Reading a minibinder's interface with a streptococcal LXG protein

The starting design is a 79-residue helical minibinder that lays mainly its second and third helices against a largely helical face of its target, an LXG domain-containing protein from Streptococcus.

Target: MSDEYLLSCITNSREKLAKYKRVRNTIMSHNLHTQRSLSGLQSYIEHCQKVIDRIDSQDGYGYLANFRDKLADDIKVLKDYRNFVKDSNASFVDLYQTLNAKIGNLNASIANYKSMYNDGKPVWEWVW

Starting binder: MSLERQKKRVQNIIEKLRKLIKKKAKKLSESDIADFEYRLSVLAVLTEILDEDEEFLEPGIRILRQFRKYVERETKRED

The predicted pose of the binder on its target:
């Protein structure tokens, strides 16, 4: 295995490592690597639904029809957002975990390539 | 599909999502808007690893599909 090939492997592995770290660090910096709480959003949706149910349950509230319809549309938007966040949280956690595993493997590969390159060389020729 | 075309598709999805969040800002809390923007930040950097092996990309591809599905659903809500 040539020295030039080993240096190429190190360079390519380091470039890949940097890319994985940028994605992993972006996830971590925004706390997307942990399960996100939806309790506040869920409570607000439930409150708004109760308001709609009250308007719908009594004849005297017909003058609120436009408000009630707008609120119902808003609830649909909030529910779709809640469902999107709920569905996507596991995917962000999975990506974070996959990136950490791949970063670990790249670190091990780089260490191995360096050891192979440095073997039999004086220390002033080593890749650090 | 070329890496440049994949990156362009992701950038188009991000632009659509930013327009969508502007329309919904009155309906979402400040923390919900911030959370959405954080997710878009990840989507933006994900393009740097789109050309890696499929096992590594599977959660990333799933995220892209989830964003795309959400955009499609919310765009149709105009009716």
């Amino acid at each position: 295995m040539s020295d030039e090939y080993l240096l190429s492997c190190i360079t390519n592995s380091r470039e890949k490592l940097a890319k994985y770290k940028r994605v992993r660090n972006t996830i971590m910096s925004h706390n997307l690597h942990t399960q996100r709480s939806l309790s506040g959003l869920q409570s607000y949706i439930e409150h708004c639904q109760k308001v709609i149910d009250r308007i719908d349950s009594q004849d005297g509230y017909g003058y609120l029809a436009n408000f009630r319809d707008k609120l119902a549309d808003d609830i649909k938007v909030l529910k779709d957002y809640r469902n999107f966040v709920k569905d996507s949280n596991a995917s962000f956690v999975d990506l974070y975990q996959t990136l950490n595993a791949k970063i670990g493997n790249l670190n091990a590969s780089i260490a191995n390539y360096k050891s192979m390159y440095n073997d039999g060389k004086p220390v002033w020729e080593w890749v650090w | 599909m070329s890496l440049e075309r994949q990156k362009k598709r992701v950038q188009n999805i991000i632009e659509k999502l930013r327009k969508l969040i502007k329309k919904k800002a009155k309906k979402l809390s400040e923390s919900d808007i911030a959370d959405f923007e954080y997710r878009l930040s990840v989507l933006a950097v994900l393009t740097e690893i789109l050309d890696e092996d499929e096992e590594f990309l599977e959660p990333g591809i799933r995220i892209l599909r989830q964003f795309r599905k959400y955009v499609e659903r919310e765009t149709k809500r105009e009716d």

Binder Val42, Ile63 and Phe67 gather around target Phe92, with salt bridges toward the edges of the interface. All structures and effects described here are computed, and none is measured. Each step edits the binder and is compared with the reference, the best design so far.

Step 1 changes lysine 24 to arginine and isoleucine 63 to lysine. Lys24 touches target Val77, while Ile63 rests on Ser91, Phe92 and Leu95. Would one anticipate weaker binding than with the reference?

Prediction: Yes, much weaker, and no reliable bound arrangement emerges. Burying a charge in a nonpolar patch is a plausible cause, though the edits are not separated.

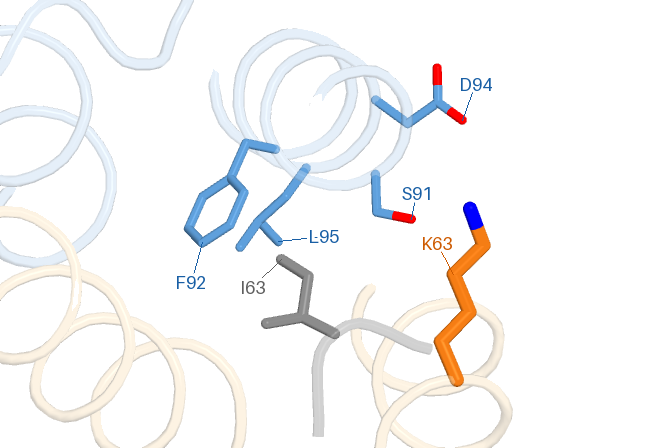
Isoleucine 63 to lysine, overlaid on the earlier pose near target Ser91, Phe92 and Leu95, with the old side chain gray, the new orange and target residues blue. Only one of the repeated predictions is pictured each time, with dashes for its possible hydrogen bonds; the text follows the consensus of the predictions, so the two can differ.

Step 2 changes glutamate 48 to methionine and glutamate 74 to aspartate. Glu48 forms a salt bridge with target Arg22, and Glu74 sits near the like-charged Asp80. What does this do to the interaction?

Prediction: It loosens greatly, leaving the binder's placement uncertain. Methionine cannot form the salt bridge and aspartate keeps the negative charge, so either may contribute.

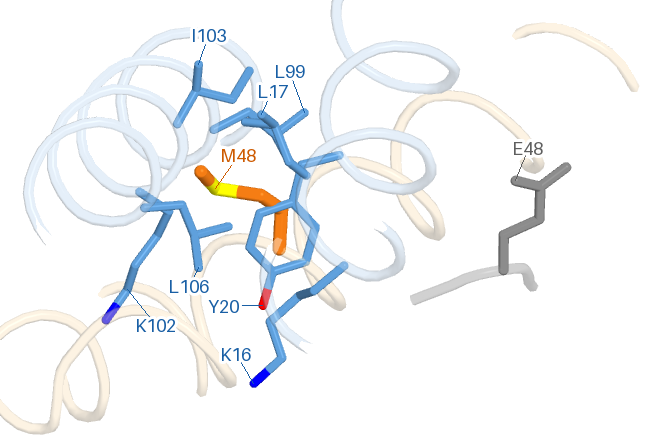
Glutamate 48 to methionine, overlaid on the earlier pose, with target Lys16, Tyr20 and Lys102.

Step 3 changes proline 59 to methionine and glutamate 74 to histidine. Pro59 touches target Asp94 and Leu95, and Glu74 still neighbors Asp80. Does this reduce binding?

Prediction: No, it increases it, and this variant becomes the reference. Met59 additionally reaches target Thr98, and His74 lies against Val77. Better packing and relief of charge repulsion could both help.

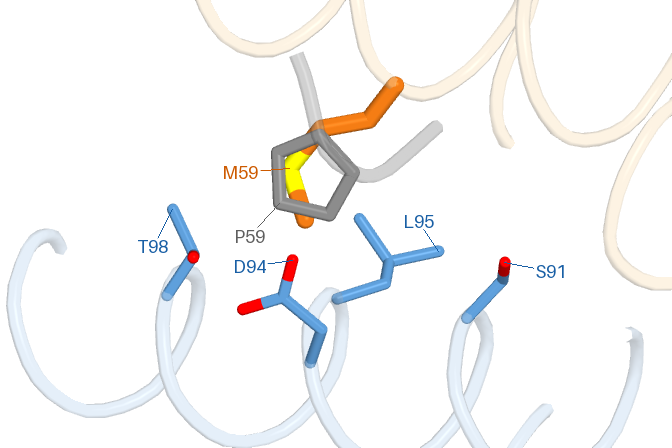
Proline 59 to methionine, with target Asp94, Leu95 and Thr98.

Step 4 changes glutamate 55 to glutamine and arginine 73 to glutamate. Glu55 touches target Thr98 and pairs with Lys102, while Arg73 pairs with Asp80. Does the variant retain less affinity?

Prediction: No, about the same, so the reference stays. Gln55 hydrogen-bonds to target Lys102, while Glu73 brings like charge near Asp80. These salt bridges seem dispensable here.

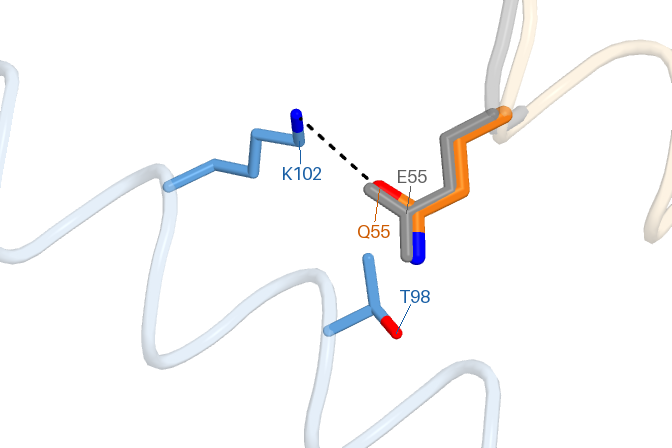
Glutamate 55 to glutamine, with target Thr98 and Lys102.

Step 5 changes serine 41 to glycine. Ser41 only grazes target Thr26 and His30. Does the variant hold on more tightly?

Prediction: Seemingly not; its grip loosens. Gly41 makes no lasting contact, and the distant binder Glu52 leaves target Lys16 and Tyr20. Glycine's flexibility may unsettle the helix.

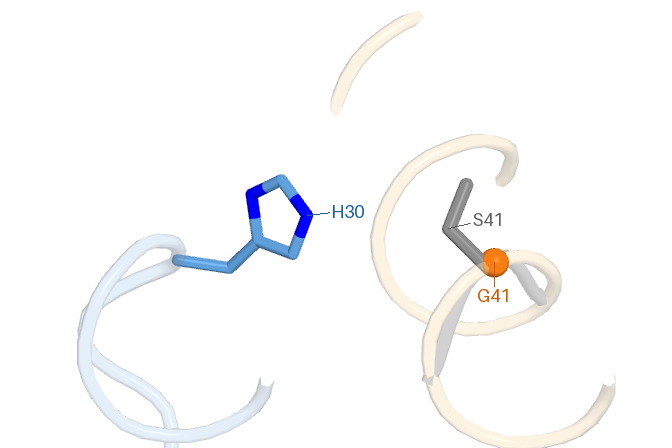
Serine 41 to glycine, with target His30.

Step 6 changes serine 41 to isoleucine and phenylalanine 67 to tyrosine. Ser41 skims target Thr26 and His30, while Phe67 lies against Phe84 and Phe92. Would one anticipate weaker binding?

Prediction: Yes, far weaker. Ile41 gains no real contact, and Tyr67 keeps target Phe84 but loses Phe92. The added hydroxyl may suit this nonpolar site poorly, though Ile41 could share the blame.

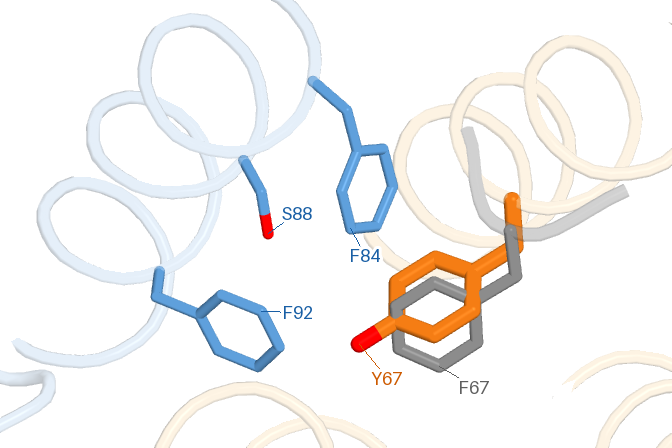
Phenylalanine 67 to tyrosine, with target Phe84, Ser88 and Phe92.

Step 7 changes arginine 62 to lysine. Arg62 forms a salt bridge with target Asp94. What happens to the interaction?

Prediction: Nothing notable; it holds, and the reference stays. Lys62 merely brushes target Ser91, suggesting that the bridge adds little.

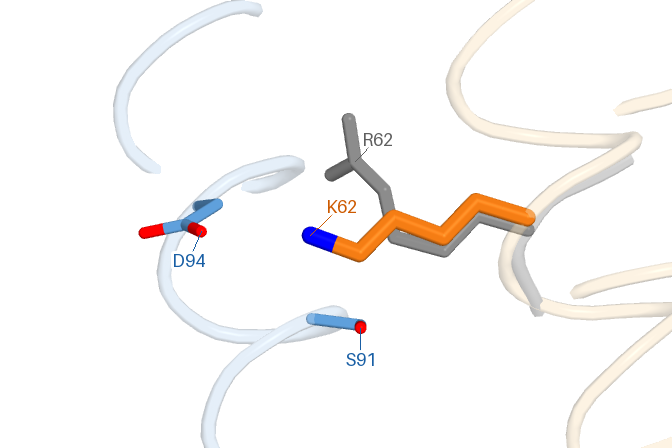
Arginine 62 to lysine, with target Ser91 and Asp94.

Step 8 changes isoleucine 49 to alanine and phenylalanine 56 to isoleucine. Ile49 touches target Lys19, Tyr20 and Val23, while Phe56 touches Tyr20, Leu95, Leu99 and Lys102. Does this reduce binding?

Prediction: No, binding holds, though the edits are not kept. Ala49 makes little contact and Ile56 loses target Tyr20, but binder Leu50 now covers Ile49's former partners, which may compensate.

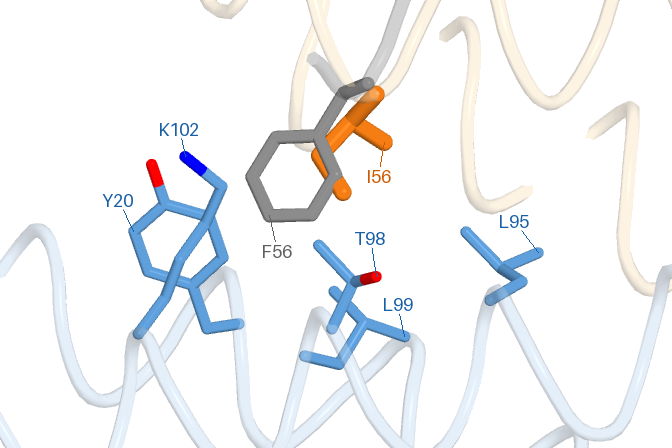
Phenylalanine 56 to isoleucine, with target Tyr20, Leu95, Leu99 and Lys102.

Step 9 changes aspartate 32 to valine and arginine 39 to isoleucine. Asp32 touches target Tyr81. Arg39 lies along target Leu32, Phe84 and Phe92 and hydrogen-bonds to Ser88 and Asn89, despite the nearby positive Arg36. Does the variant retain less affinity?

Prediction: Yes, far less, with no dependable bound structure. Isoleucine lacks arginine's reach and polar tip, a likely cost, although Val32 may also matter.

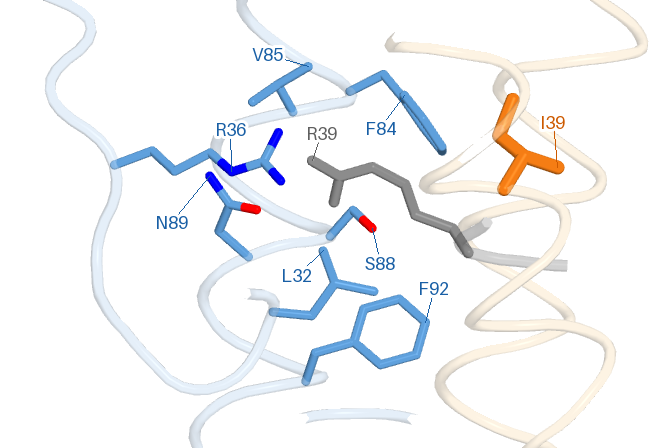
Arginine 39 to isoleucine, overlaid on the earlier pose, with target Phe84, Ser88, Asn89 and Phe92.

Step 10 changes phenylalanine 36 to alanine and arginine 62 to tyrosine. Phe36 rests on target Phe84, and Arg62 pairs with Asp94. Does the variant hold on more tightly?

Prediction: Seemingly not; its grip loosens. Ala36 loses contact and Tyr62 only grazes target Ser91. Since step 7 tolerates losing the salt bridge, the missing ring at 36 is the likelier cause.

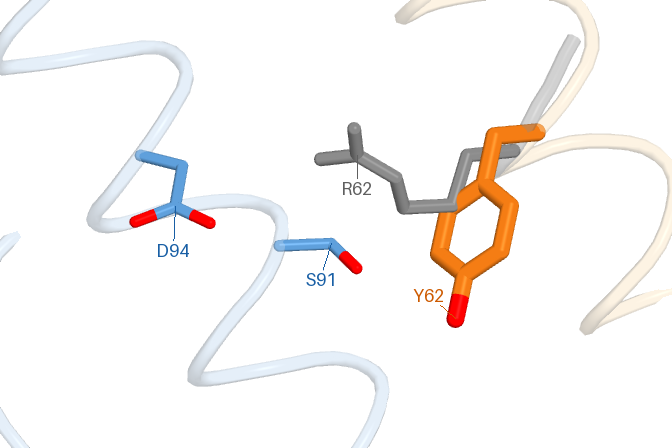
Arginine 62 to tyrosine, with target Ser91 and Asp94.

Step 11 changes leucine 28 to isoleucine and isoleucine 63 to phenylalanine. Leu28, in a loop, now has no lasting target contact, while Ile63 touches target Ser91 and Phe92. Would one anticipate weaker binding?

Prediction: No, comparable binding, and the reference stays. Ile28 remains unengaged and Phe63 also reaches target Leu95. The site apparently accepts a larger nonpolar group.

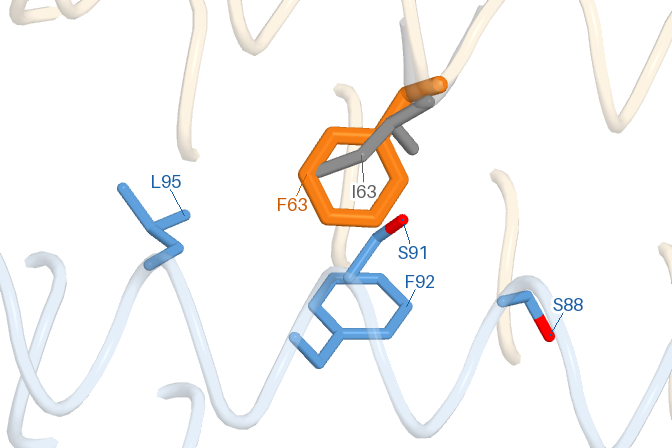
Isoleucine 63 to phenylalanine, with target Ser91, Phe92 and Leu95.

Step 12 changes arginine 39 to phenylalanine. Arg39 spans target Leu32, Phe84 and Phe92 and bonds to Ser88 and Asn89. What does this do to the interaction?

Prediction: It loosens sharply. Phe39 touches only target Phe84, and a ring probably cannot make up for the lost hydrogen bonds.

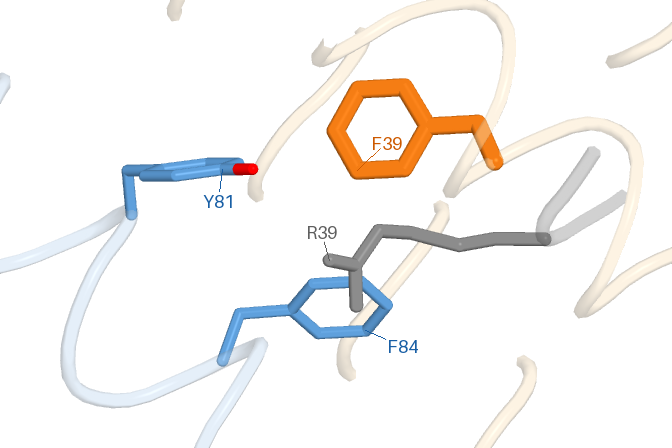
Arginine 39 to phenylalanine, with the old binder overlaid on the new pose near target Tyr81 and Phe84.

Step 13 changes glutamine 66 to isoleucine. Gln66 touches target Asp87 and hydrogen-bonds to its backbone and to Ser91. Does this reduce binding?

Prediction: No, it increases it, making this the new reference. Ile66 nestles against target Phe84, Asp87 and Ser88. Extending the nonpolar cover over Phe84 seems worth more than glutamine's hydrogen bonds.

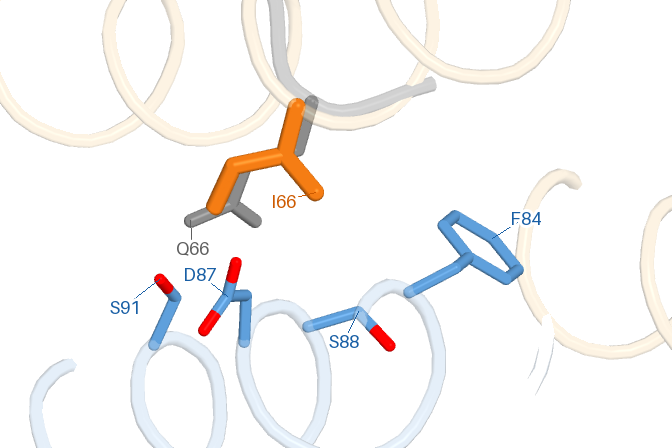
Glutamine 66 to isoleucine, with target Phe84, Asp87, Ser88 and Ser91.

Step 14 changes serine 41 to glycine in this reference, where Ser41 hydrogen-bonds to target His30. Does the variant retain less affinity?

Prediction: Yes, far less. Gly41 loses the bond, and binder Asp35 leaves target Tyr81. Binder Tyr38 bonds to His30 instead, apparently without compensating. As in step 5, a more flexible helix may contribute.

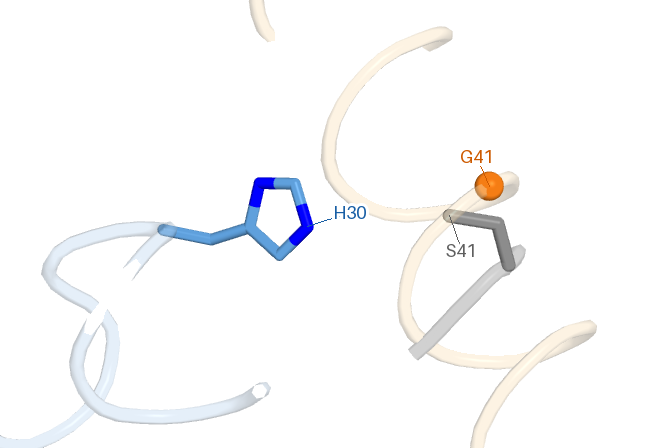
Serine 41 to glycine, with target His30.

Step 15 changes phenylalanine 36 to lysine and arginine 39 to phenylalanine. Both old residues touch target Phe84, and Arg39 now also touches Val85 and bonds to Ser88. Does the variant hold on more tightly?

Prediction: Seemingly not; its grip loosens greatly. Lys36 finds no steady partner, and Phe39 keeps only target Phe84. The edit at 39 could account for this alone.

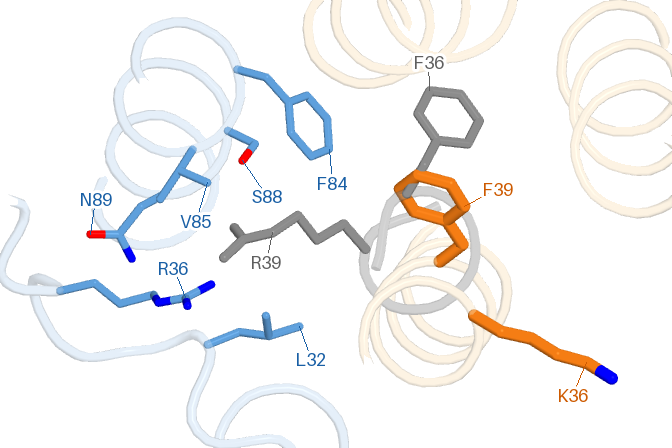
Arginine 39 to phenylalanine and phenylalanine 36 to lysine, with target Phe84, Val85 and Ser88.

Step 16 changes tyrosine 70 to isoleucine and histidine 74 to arginine. Tyr70 touches target Asp80 and Phe84, while His74 touches Val77 and hydrogen-bonds to Asp80. Would one anticipate weaker binding?

Prediction: Yes, weaker. Ile70 keeps the same partners, but Arg74 only brushes target Val77 and forms no bridge to Asp80. Histidine's compact fit may matter, as may the lost tyrosine ring.

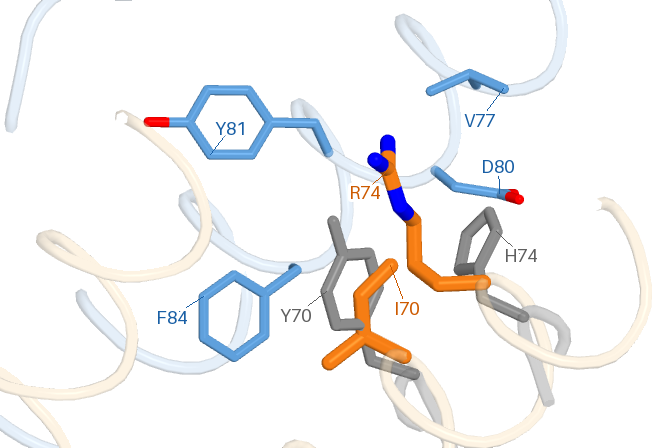
Tyrosine 70 to isoleucine and histidine 74 to arginine, with target Val77, Asp80 and Phe84.

Step 17 changes arginine 39 to phenylalanine alone in the current reference, where Arg39 touches target Phe84 and Val85 and bonds to Ser88. What happens to the interaction?

Prediction: It loosens greatly. Phe39 meets target Leu32, Phe84 and Phe92, yet this packing seemingly cannot replace arginine's polar tip.

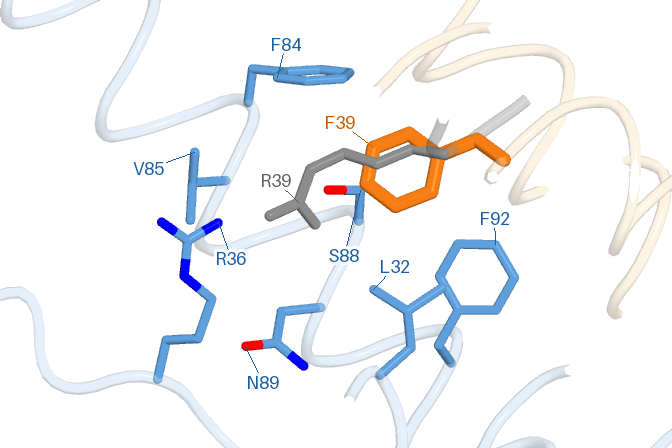
Arginine 39 to phenylalanine, with target Leu32, Phe84, Ser88 and Phe92.

The best design overall comes from step 13 and carries proline 59 to methionine, glutamine 66 to isoleucine and glutamate 74 to histidine. Its interface is modelled with confidence, and it is predicted to bind far better than the start.

Final binder: MSLERQKKRVQNIIEKLRKLIKKKAKKLSESDIADFEYRLSVLAVLTEILDEDEEFLEMGIRILRIFRKYVERHTKRED

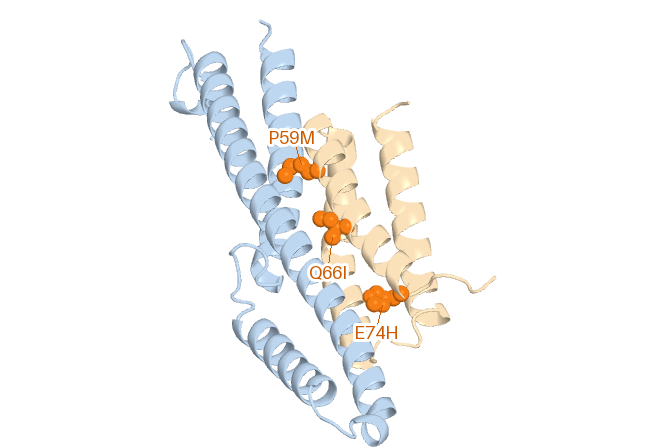
The final complex, with the target pale blue, the binder pale orange and side chains that differ from the start as orange spheres.

What does this target want? The predictions favor nonpolar cover over target Phe84, Phe92 and Leu95, supplied by binder Phe36, Val42, Met59, Ile63, Ile66 and Phe67. They also favor Arg39 bonding to target Ser88, Ser41 beside target His30, and Tyr70 and His74 near target Asp80. Support is firmest for positions 39, 41 and 66, which are edited alone. Binder positions 49, 55, 56, 62 and 73 appear more forgiving.

The predictions argue against a nonpolar residue at binder position 39 or glycine at 41. Less certainly, since the edits come in pairs, they disfavor charge at 63, a hydroxyl at 67, and losing the ring at 36 or the glutamate at 48.